Student: A tyrosine on one of the target's helices lies against two helices of this minibinder. The target is a DUF2513 domain-containing protein from Erysipelothrix.

Target sequence: MTLNIDCIRDVLMTYITKKTDASKIITQADLNLEMYSEQDVTDSLRHIHNEHIGTVEFSDSYDYNPKQTYIIGITDHGLSFVDAVKDPTLFEEFKNIIAAKYPIYDLSIFVYGYHAYLATKYGRTTDDRNTVQ

Starting binder: MSIKELIKSFKKPSSPTGKKLLELADKIENGVDKQSNAAKLIVMADFFDELDPAFFKNLKKAIKKALQ

Predicted structure:
Amino acid sequence: MTLNIDCIRDVLMTYITKKTDASKIITQADLNLEMYSEQDVTDSLRHIHNEHIGTVEFSDSYDYNPKQTYIIGITDHGLSFVDAVKDPTLFEEFKNIIAAKYPIYDLSIFVYGYHAYLATKYGRTTDDRNTVQ
Amino acid sequence: MSIKELIKSFKKPSSPTGKKLLELADKIENGVDKQSNAAKLIVMADFFDELDPAFFKNLKKAIKKALQ
Repeated sequence: MTLNIDCIRDVLMTYITKKTDASKIITQADLNLEMYSEQDVTDSLRHIHNEHIGTVEFSDSYDYNPKQTYIIGITDHGLSFVDAVKDPTLFEEFKNIIAAKYPIYDLSIFVYGYHAYLATKYGRTTDDRNTVQ
Repeated sequence: MSIKELIKSFKKPSSPTGKKLLELADKIENGVDKQSNAAKLIVMADFFDELDPAFFKNLKKAIKKALQ
């Protein structure tokens, strides 16, 4: 299973944009992410599901069918990650930083590292407690 | 001092960062996927070294002890 972090970001951002109301069902096919292979999008949905970023119902057909794979929802953990990746400049910057620190990283390392990175860079110290002077 | 106590001295439990750190700490202390959750917490601590290197050195030590 391949990790394509750009594809994961685009899946999440596209889902959020297309999910205009709670009754709307968004399948993998509806994402229409033609810049990625079907396997990259499928693998990205597997990563999202396995890391508990979102809940995905996968096709159980003998031949995999992206019209039968759909995103049930995004978790609170996933929503915080979506907020974190909205800034494309920071996202690209962090991809370079995390690859230098962890040359072989999984989605878990990326997600938790990115949240900590943003907390250090944007002065989130004022939302918690005074830091040591 | 426990992993959770160290985290609480650094971040508010209700903050976004505090919640993530404490969730990981709780899973480690309860034996839930200890190695995986410890790796996640260590990754976060590596990025916080700039803010308080002595504190996060102690946090990483506590995590390593909890894995033994």

Tutor: That is target Tyr112, which meets binder Leu24, Lys40 and Met44. Every structure and outcome here reflects a computed view of the interface, with nothing measured in a lab.

Student: Does lysine 8 to arginine, in the binder's first helix, leave binding unchanged?

Tutor: Yes, predicted binding is about the same. Neither side chain makes steady contact with the target, so the start remains the parent sequence.

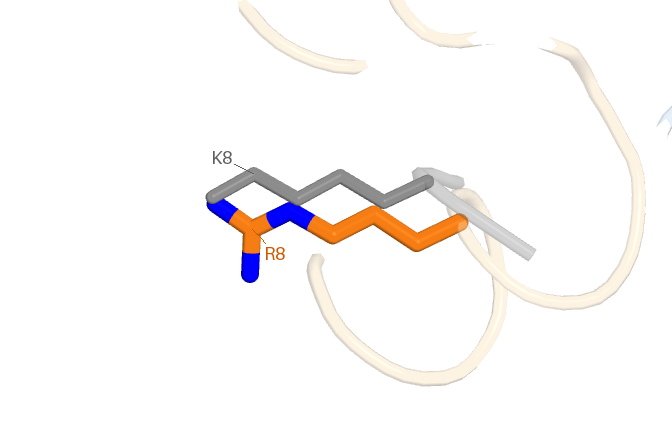
Lysine 8 to arginine, with the old side chain gray and the new orange; target residues, blue in other close-ups, are too distant to draw. The close-ups each come from a single predicted structure, whose polar contacts are dashed; the text follows the consensus of the predictions, so the two can differ.

Student: Does the lysine 11 to glutamate variant retain less affinity than the parent sequence?

Tutor: No, it is expected to retain about as much. This loop lysine only grazes target Arg124, Asp128 and Arg129, and glutamate finds no lasting partner. The mutation is dropped.

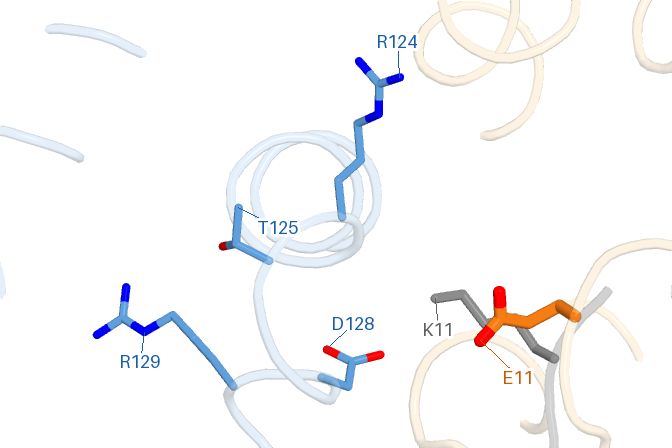
Lysine 11 to glutamate, near target Arg124, Thr125, Asp128 and Arg129.

Student: Does phenylalanine 10 to glutamate compromise binding?

Tutor: Yes, predicted binding weakens, so Phe10 stays. From the first helix, it rests against target Arg129 and shares a backbone hydrogen bond with it. The variant cannot be placed reliably, leaving the cause uncertain.

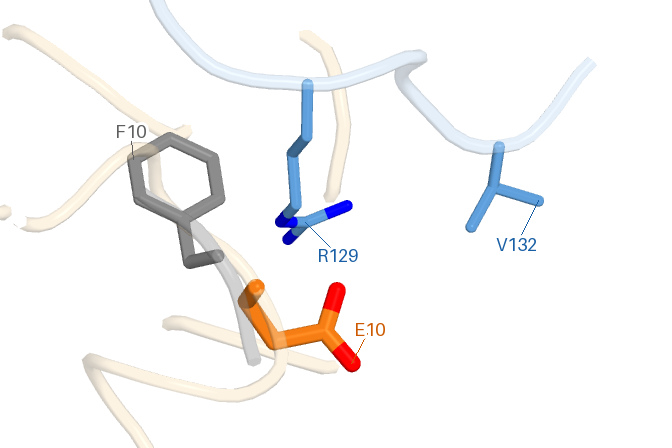
Phenylalanine 10 to glutamate, overlaid on the earlier pose near target Arg129 and Val132.

Student: Which binds more strongly, the parent sequence or lysine 8 to arginine with phenylalanine 47 to valine?

Tutor: The parent sequence, by prediction. Binder Phe47, on the third helix, sits among target Phe94, Ile97, Ile98, Lys101, Gly113, Ala116 and Tyr117. The variant has no dependable placement. Since Arg8 alone changes little, the likely cause is valine underfilling this largely hydrophobic pocket.

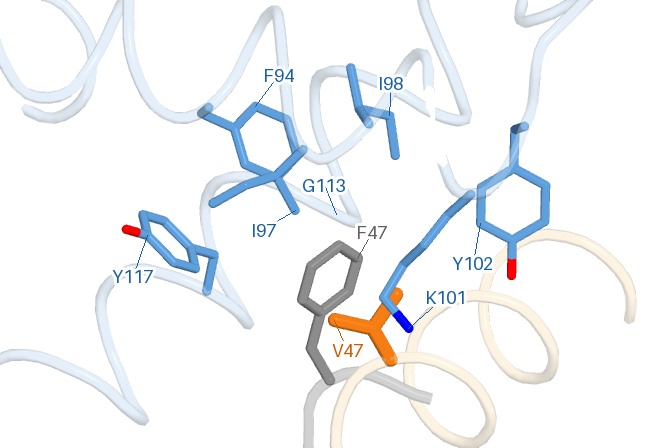
Phenylalanine 47 to valine, overlaid on the earlier pose among target Phe94, Ile97, Ile98 and Tyr117.

Student: Is binding unchanged by methionine 44 to leucine?

Tutor: No, computed binding goes down, and Met44 stays. It lies on the third helix against target Tyr112 and Ala116. Branched leucine may fit less well than flexible methionine, though the variant's position is unresolved.

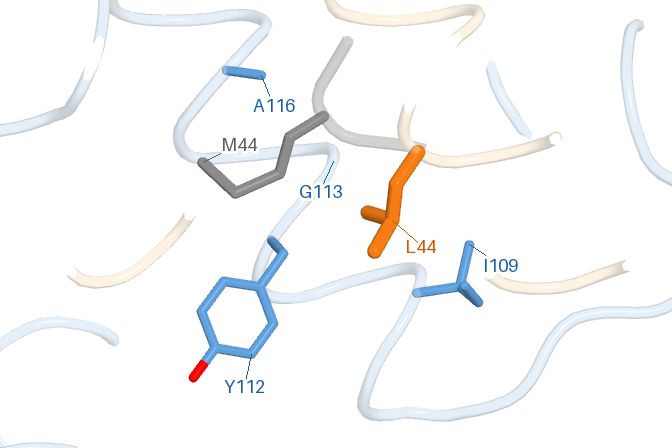
Methionine 44 to leucine, beside target Ile109, Tyr112, Gly113 and Ala116.

Student: Does valine 43 to leucine leave the binder with less affinity?

Tutor: Yes, far less is predicted, so valine remains. This third-helix residue nestles against target Tyr102 and Ile109. No clear binding mode emerges with leucine, perhaps because the space is too tight.

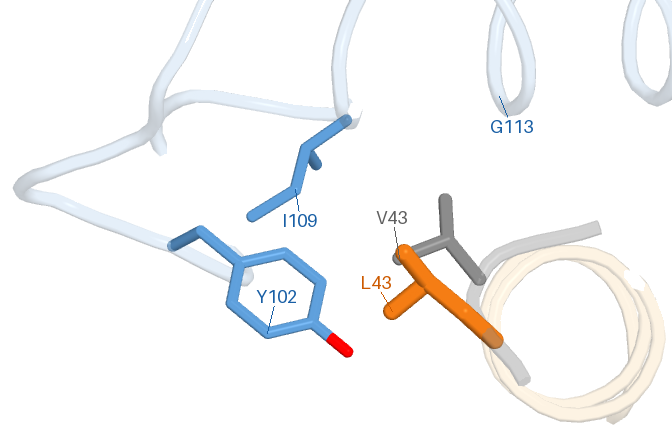
Valine 43 to leucine, beside target Tyr102, Ile109 and Gly113.

Student: Does leucine 51 to aspartate hurt binding?

Tutor: No, it is a predicted improvement and becomes the parent sequence. This loop position trades contact with target Thr120 for Arg124. A negative side chain plausibly suits that positive neighbor, although no salt bridge appears.

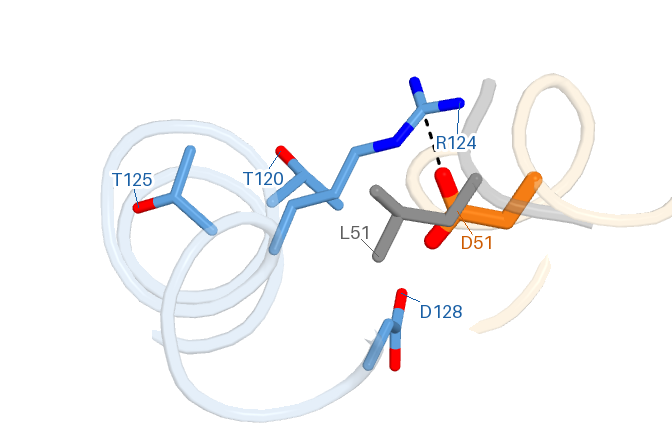
Leucine 51 to aspartate, near target Thr120, Arg124, Thr125 and Asp128.

Student: How does lysine 40 to tyrosine rank against this parent sequence?

Tutor: The parent sequence is modelled as far stronger and stands. Its Lys40, on the third helix, lies along target Ser108 and Tyr112. The variant lacks a convincing fit, possibly because a rigid ring cannot follow lysine's path.

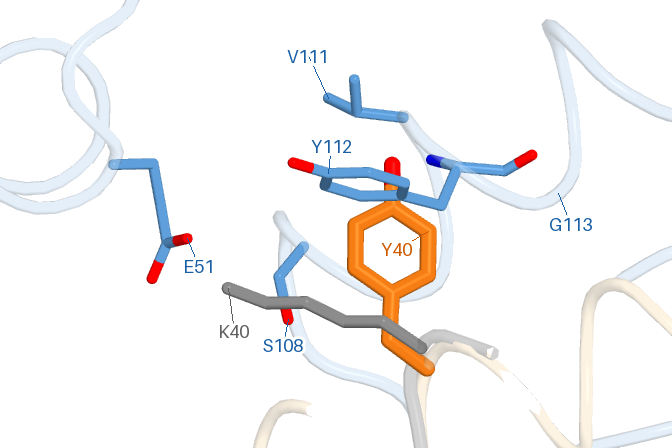
Lysine 40 to tyrosine, overlaid on the earlier pose near target Glu51, Ser108 and Tyr112.

Student: Does methionine 44 to leucine with phenylalanine 48 to arginine leave binding as it is?

Tutor: No, predicted binding falls sharply, and neither is kept. Binder Met44 touches target Tyr112 and Ala116, while Phe48, one turn along, covers target Ala116, Ala119 and Thr120. A charge may suit that patch poorly, but the pose is uncertain and Leu44 is already unfavorable alone.

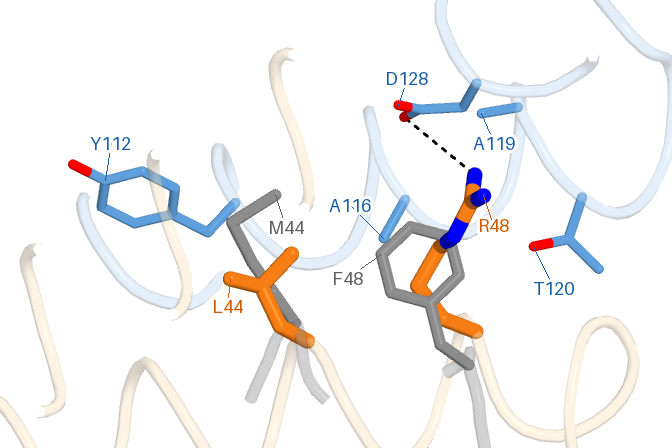
Phenylalanine 48 to arginine and methionine 44 to leucine, near target Tyr112, Ala116, Ala119 and Thr120.

Student: Does the lysine 11 to tyrosine variant hold less affinity?

Tutor: No, it is predicted to hold far more and becomes the parent sequence. Going into this round, Lys11 forms a salt bridge with target Asp128. Tyrosine instead lies against target Thr125, Asp128 and Arg129, with a backbone hydrogen bond to Asn130. Binder Lys12 and Thr17 gain hydrogen bonds to target Asp127 and Asp128, suggesting the ring helps settle this whole stretch.

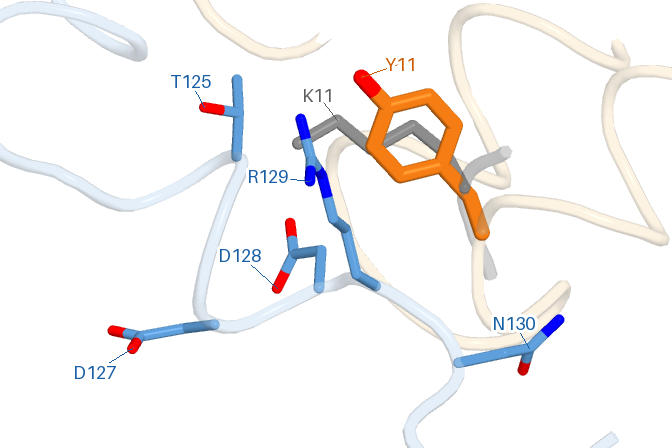
Lysine 11 to tyrosine, near target Thr125, Asp128, Arg129 and Asn130.

Student: Does valine 43 to alanine with aspartate 46 to glutamine compromise binding?

Tutor: Yes, severely in the prediction, so both are discarded. Binder Val43 now touches target Tyr102, Ile109, Tyr112 and Gly113, and its helix neighbor Asp46 hydrogen-bonds to Tyr102. Lost packing or a disturbed bond could explain why the variant has no reliable pose, but this round cannot separate them.

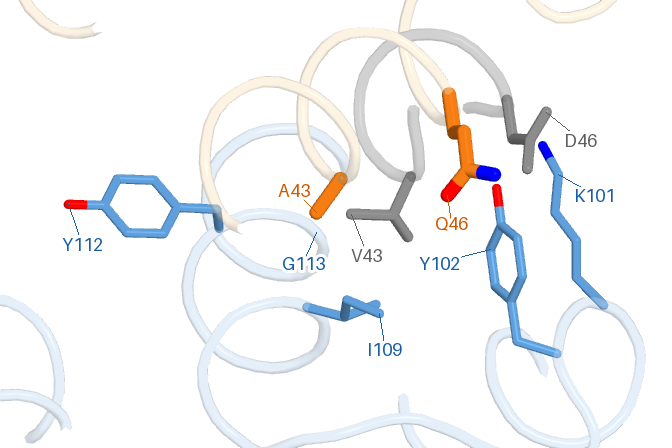
Valine 43 to alanine and aspartate 46 to glutamine, near target Lys101, Tyr102 and Ile109.

Student: Rank phenylalanine 10 to lysine plus phenylalanine 48 to tyrosine against the parent sequence: which is stronger?

Tutor: The variant is computed to be stronger, and both mutations carry forward. Lys10 preserves contacts with target Arg129 and Asn130, despite the arginine's like charge. Tyr48 keeps target Ala116 and Thr125 and adds a backbone hydrogen bond with Arg129. Salt bridges also appear from binder Asp49 and Asp51 to target Arg129, and from binder Asp46 to target Lys101. These may explain the gain, but neither mutation earns sole credit.

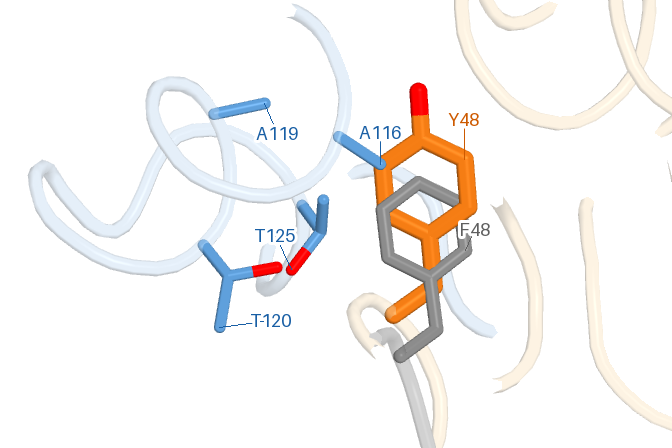
Phenylalanine 48 to tyrosine, near target Ala116, Ala119, Thr120 and Thr125.

Student: Does phenylalanine 47 to methionine leave binding unchanged?

Tutor: No, predicted binding drops, so Phe47 stays. Methionine occupies the same pocket but misses target Ile98 and Lys101, and binder Asp46 loses its salt bridge. As with valine, the ring seems the fuller fit.

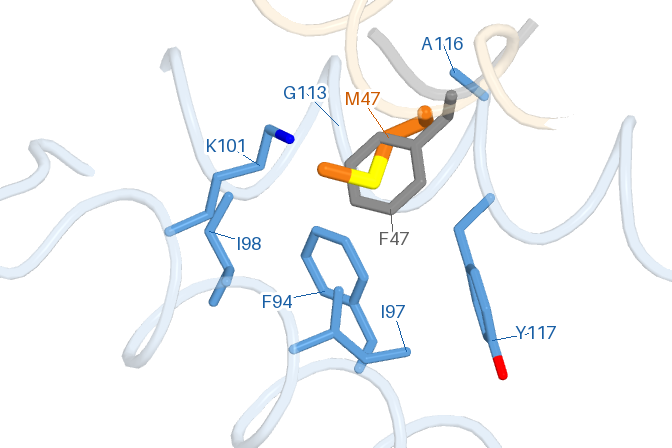
Phenylalanine 47 to methionine, among target Phe94, Ile97, Ile98, Lys101 and Tyr117.

Student: Does serine 15 to asparagine with glutamate 50 to methionine retain less affinity?

Tutor: Yes, much less by prediction, and neither loop mutation is kept. Met50 reaches target Thr120 where glutamate has no steady partner, but Asn15 loses serine's contact with target Asp128. The binder shifts, and its Lys8 and Ser9 lose backbone hydrogen bonds to target Asn130. Either mutation could be responsible.

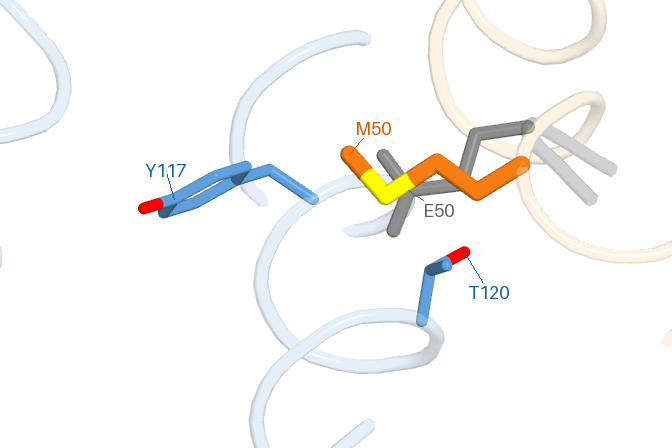
Glutamate 50 to methionine, near target Tyr117 and Thr120.

Student: Does valine 43 to threonine with tyrosine 48 to isoleucine impair binding?

Tutor: Yes, the modelled loss is large, and the parent sequence stands. Of the earlier contacts, Thr43 keeps only target Ile109, and Ile48 only target Thr125. Thinner packing at either position may contribute.

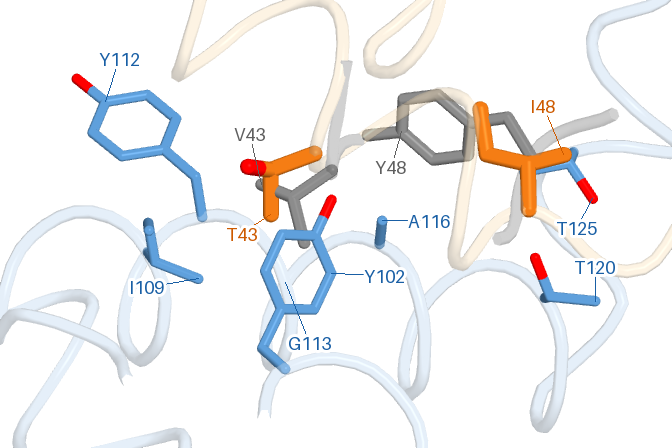
Valine 43 to threonine and tyrosine 48 to isoleucine, near target Tyr102, Ile109, Ala116 and Thr125.

Student: Which binds more strongly, lysine 40 to phenylalanine or the parent sequence?

Tutor: The parent sequence, by a wide predicted margin. Lys40 rests on target Tyr112, whereas the variant finds no trustworthy placement. With the tyrosine result, this suggests aromatic rings fit poorly here.

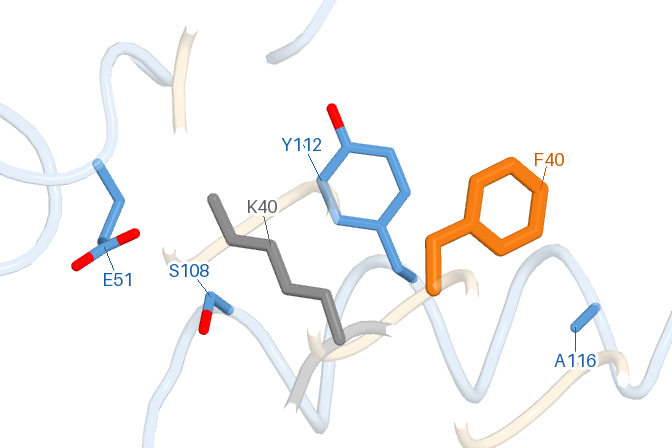
Lysine 40 to phenylalanine, near target Glu51, Ser108, Tyr112 and Ala116.

Student: Which design ranks best overall?

Tutor: The one combining leucine 51 to aspartate, lysine 11 to tyrosine, phenylalanine 10 to lysine and phenylalanine 48 to tyrosine. It is predicted to bind far better than the start, with a confidently modelled interface.

Its sequence: MSIKELIKSKYKPSSPTGKKLLELADKIENGVDKQSNAAKLIVMADFYDEDDPAFFKNLKKAIKKALQ

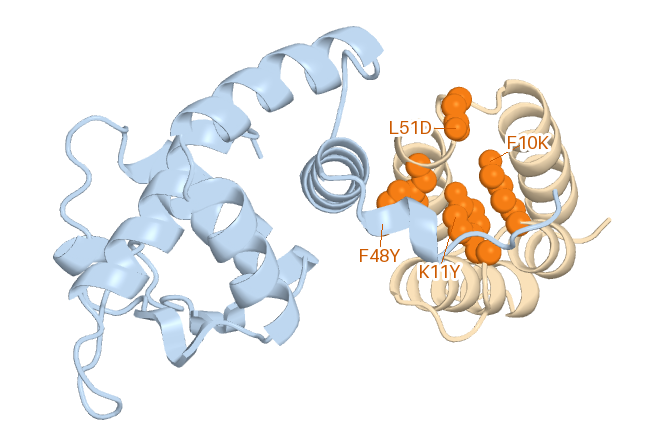
The whole final complex, with the target pale blue, the binder pale orange and side chains differing from the start as orange spheres.

Student: What does this target want from a binder?

Tutor: The predictions favor a closely fitted third helix: aromatic Phe47 in the pocket, compact Val43, and flexible Met44 and Lys40 against target Tyr112. They also favor binder Tyr11 along target Asp128 and Arg129, with nearby backbone hydrogen bonds to target Asn130. In the best design, binder Tyr48 covers target Ala116 and Thr125, while acidic binder residues 46, 49 and 51 pair with target Lys101 and Arg129.

On the binder, they argue against rings at 40, leucine at 43 or 44, valine or methionine at 47, and glutamate at 10. Alanine or threonine at 43 and arginine or isoleucine at 48 also look risky, though that evidence comes only from paired mutations.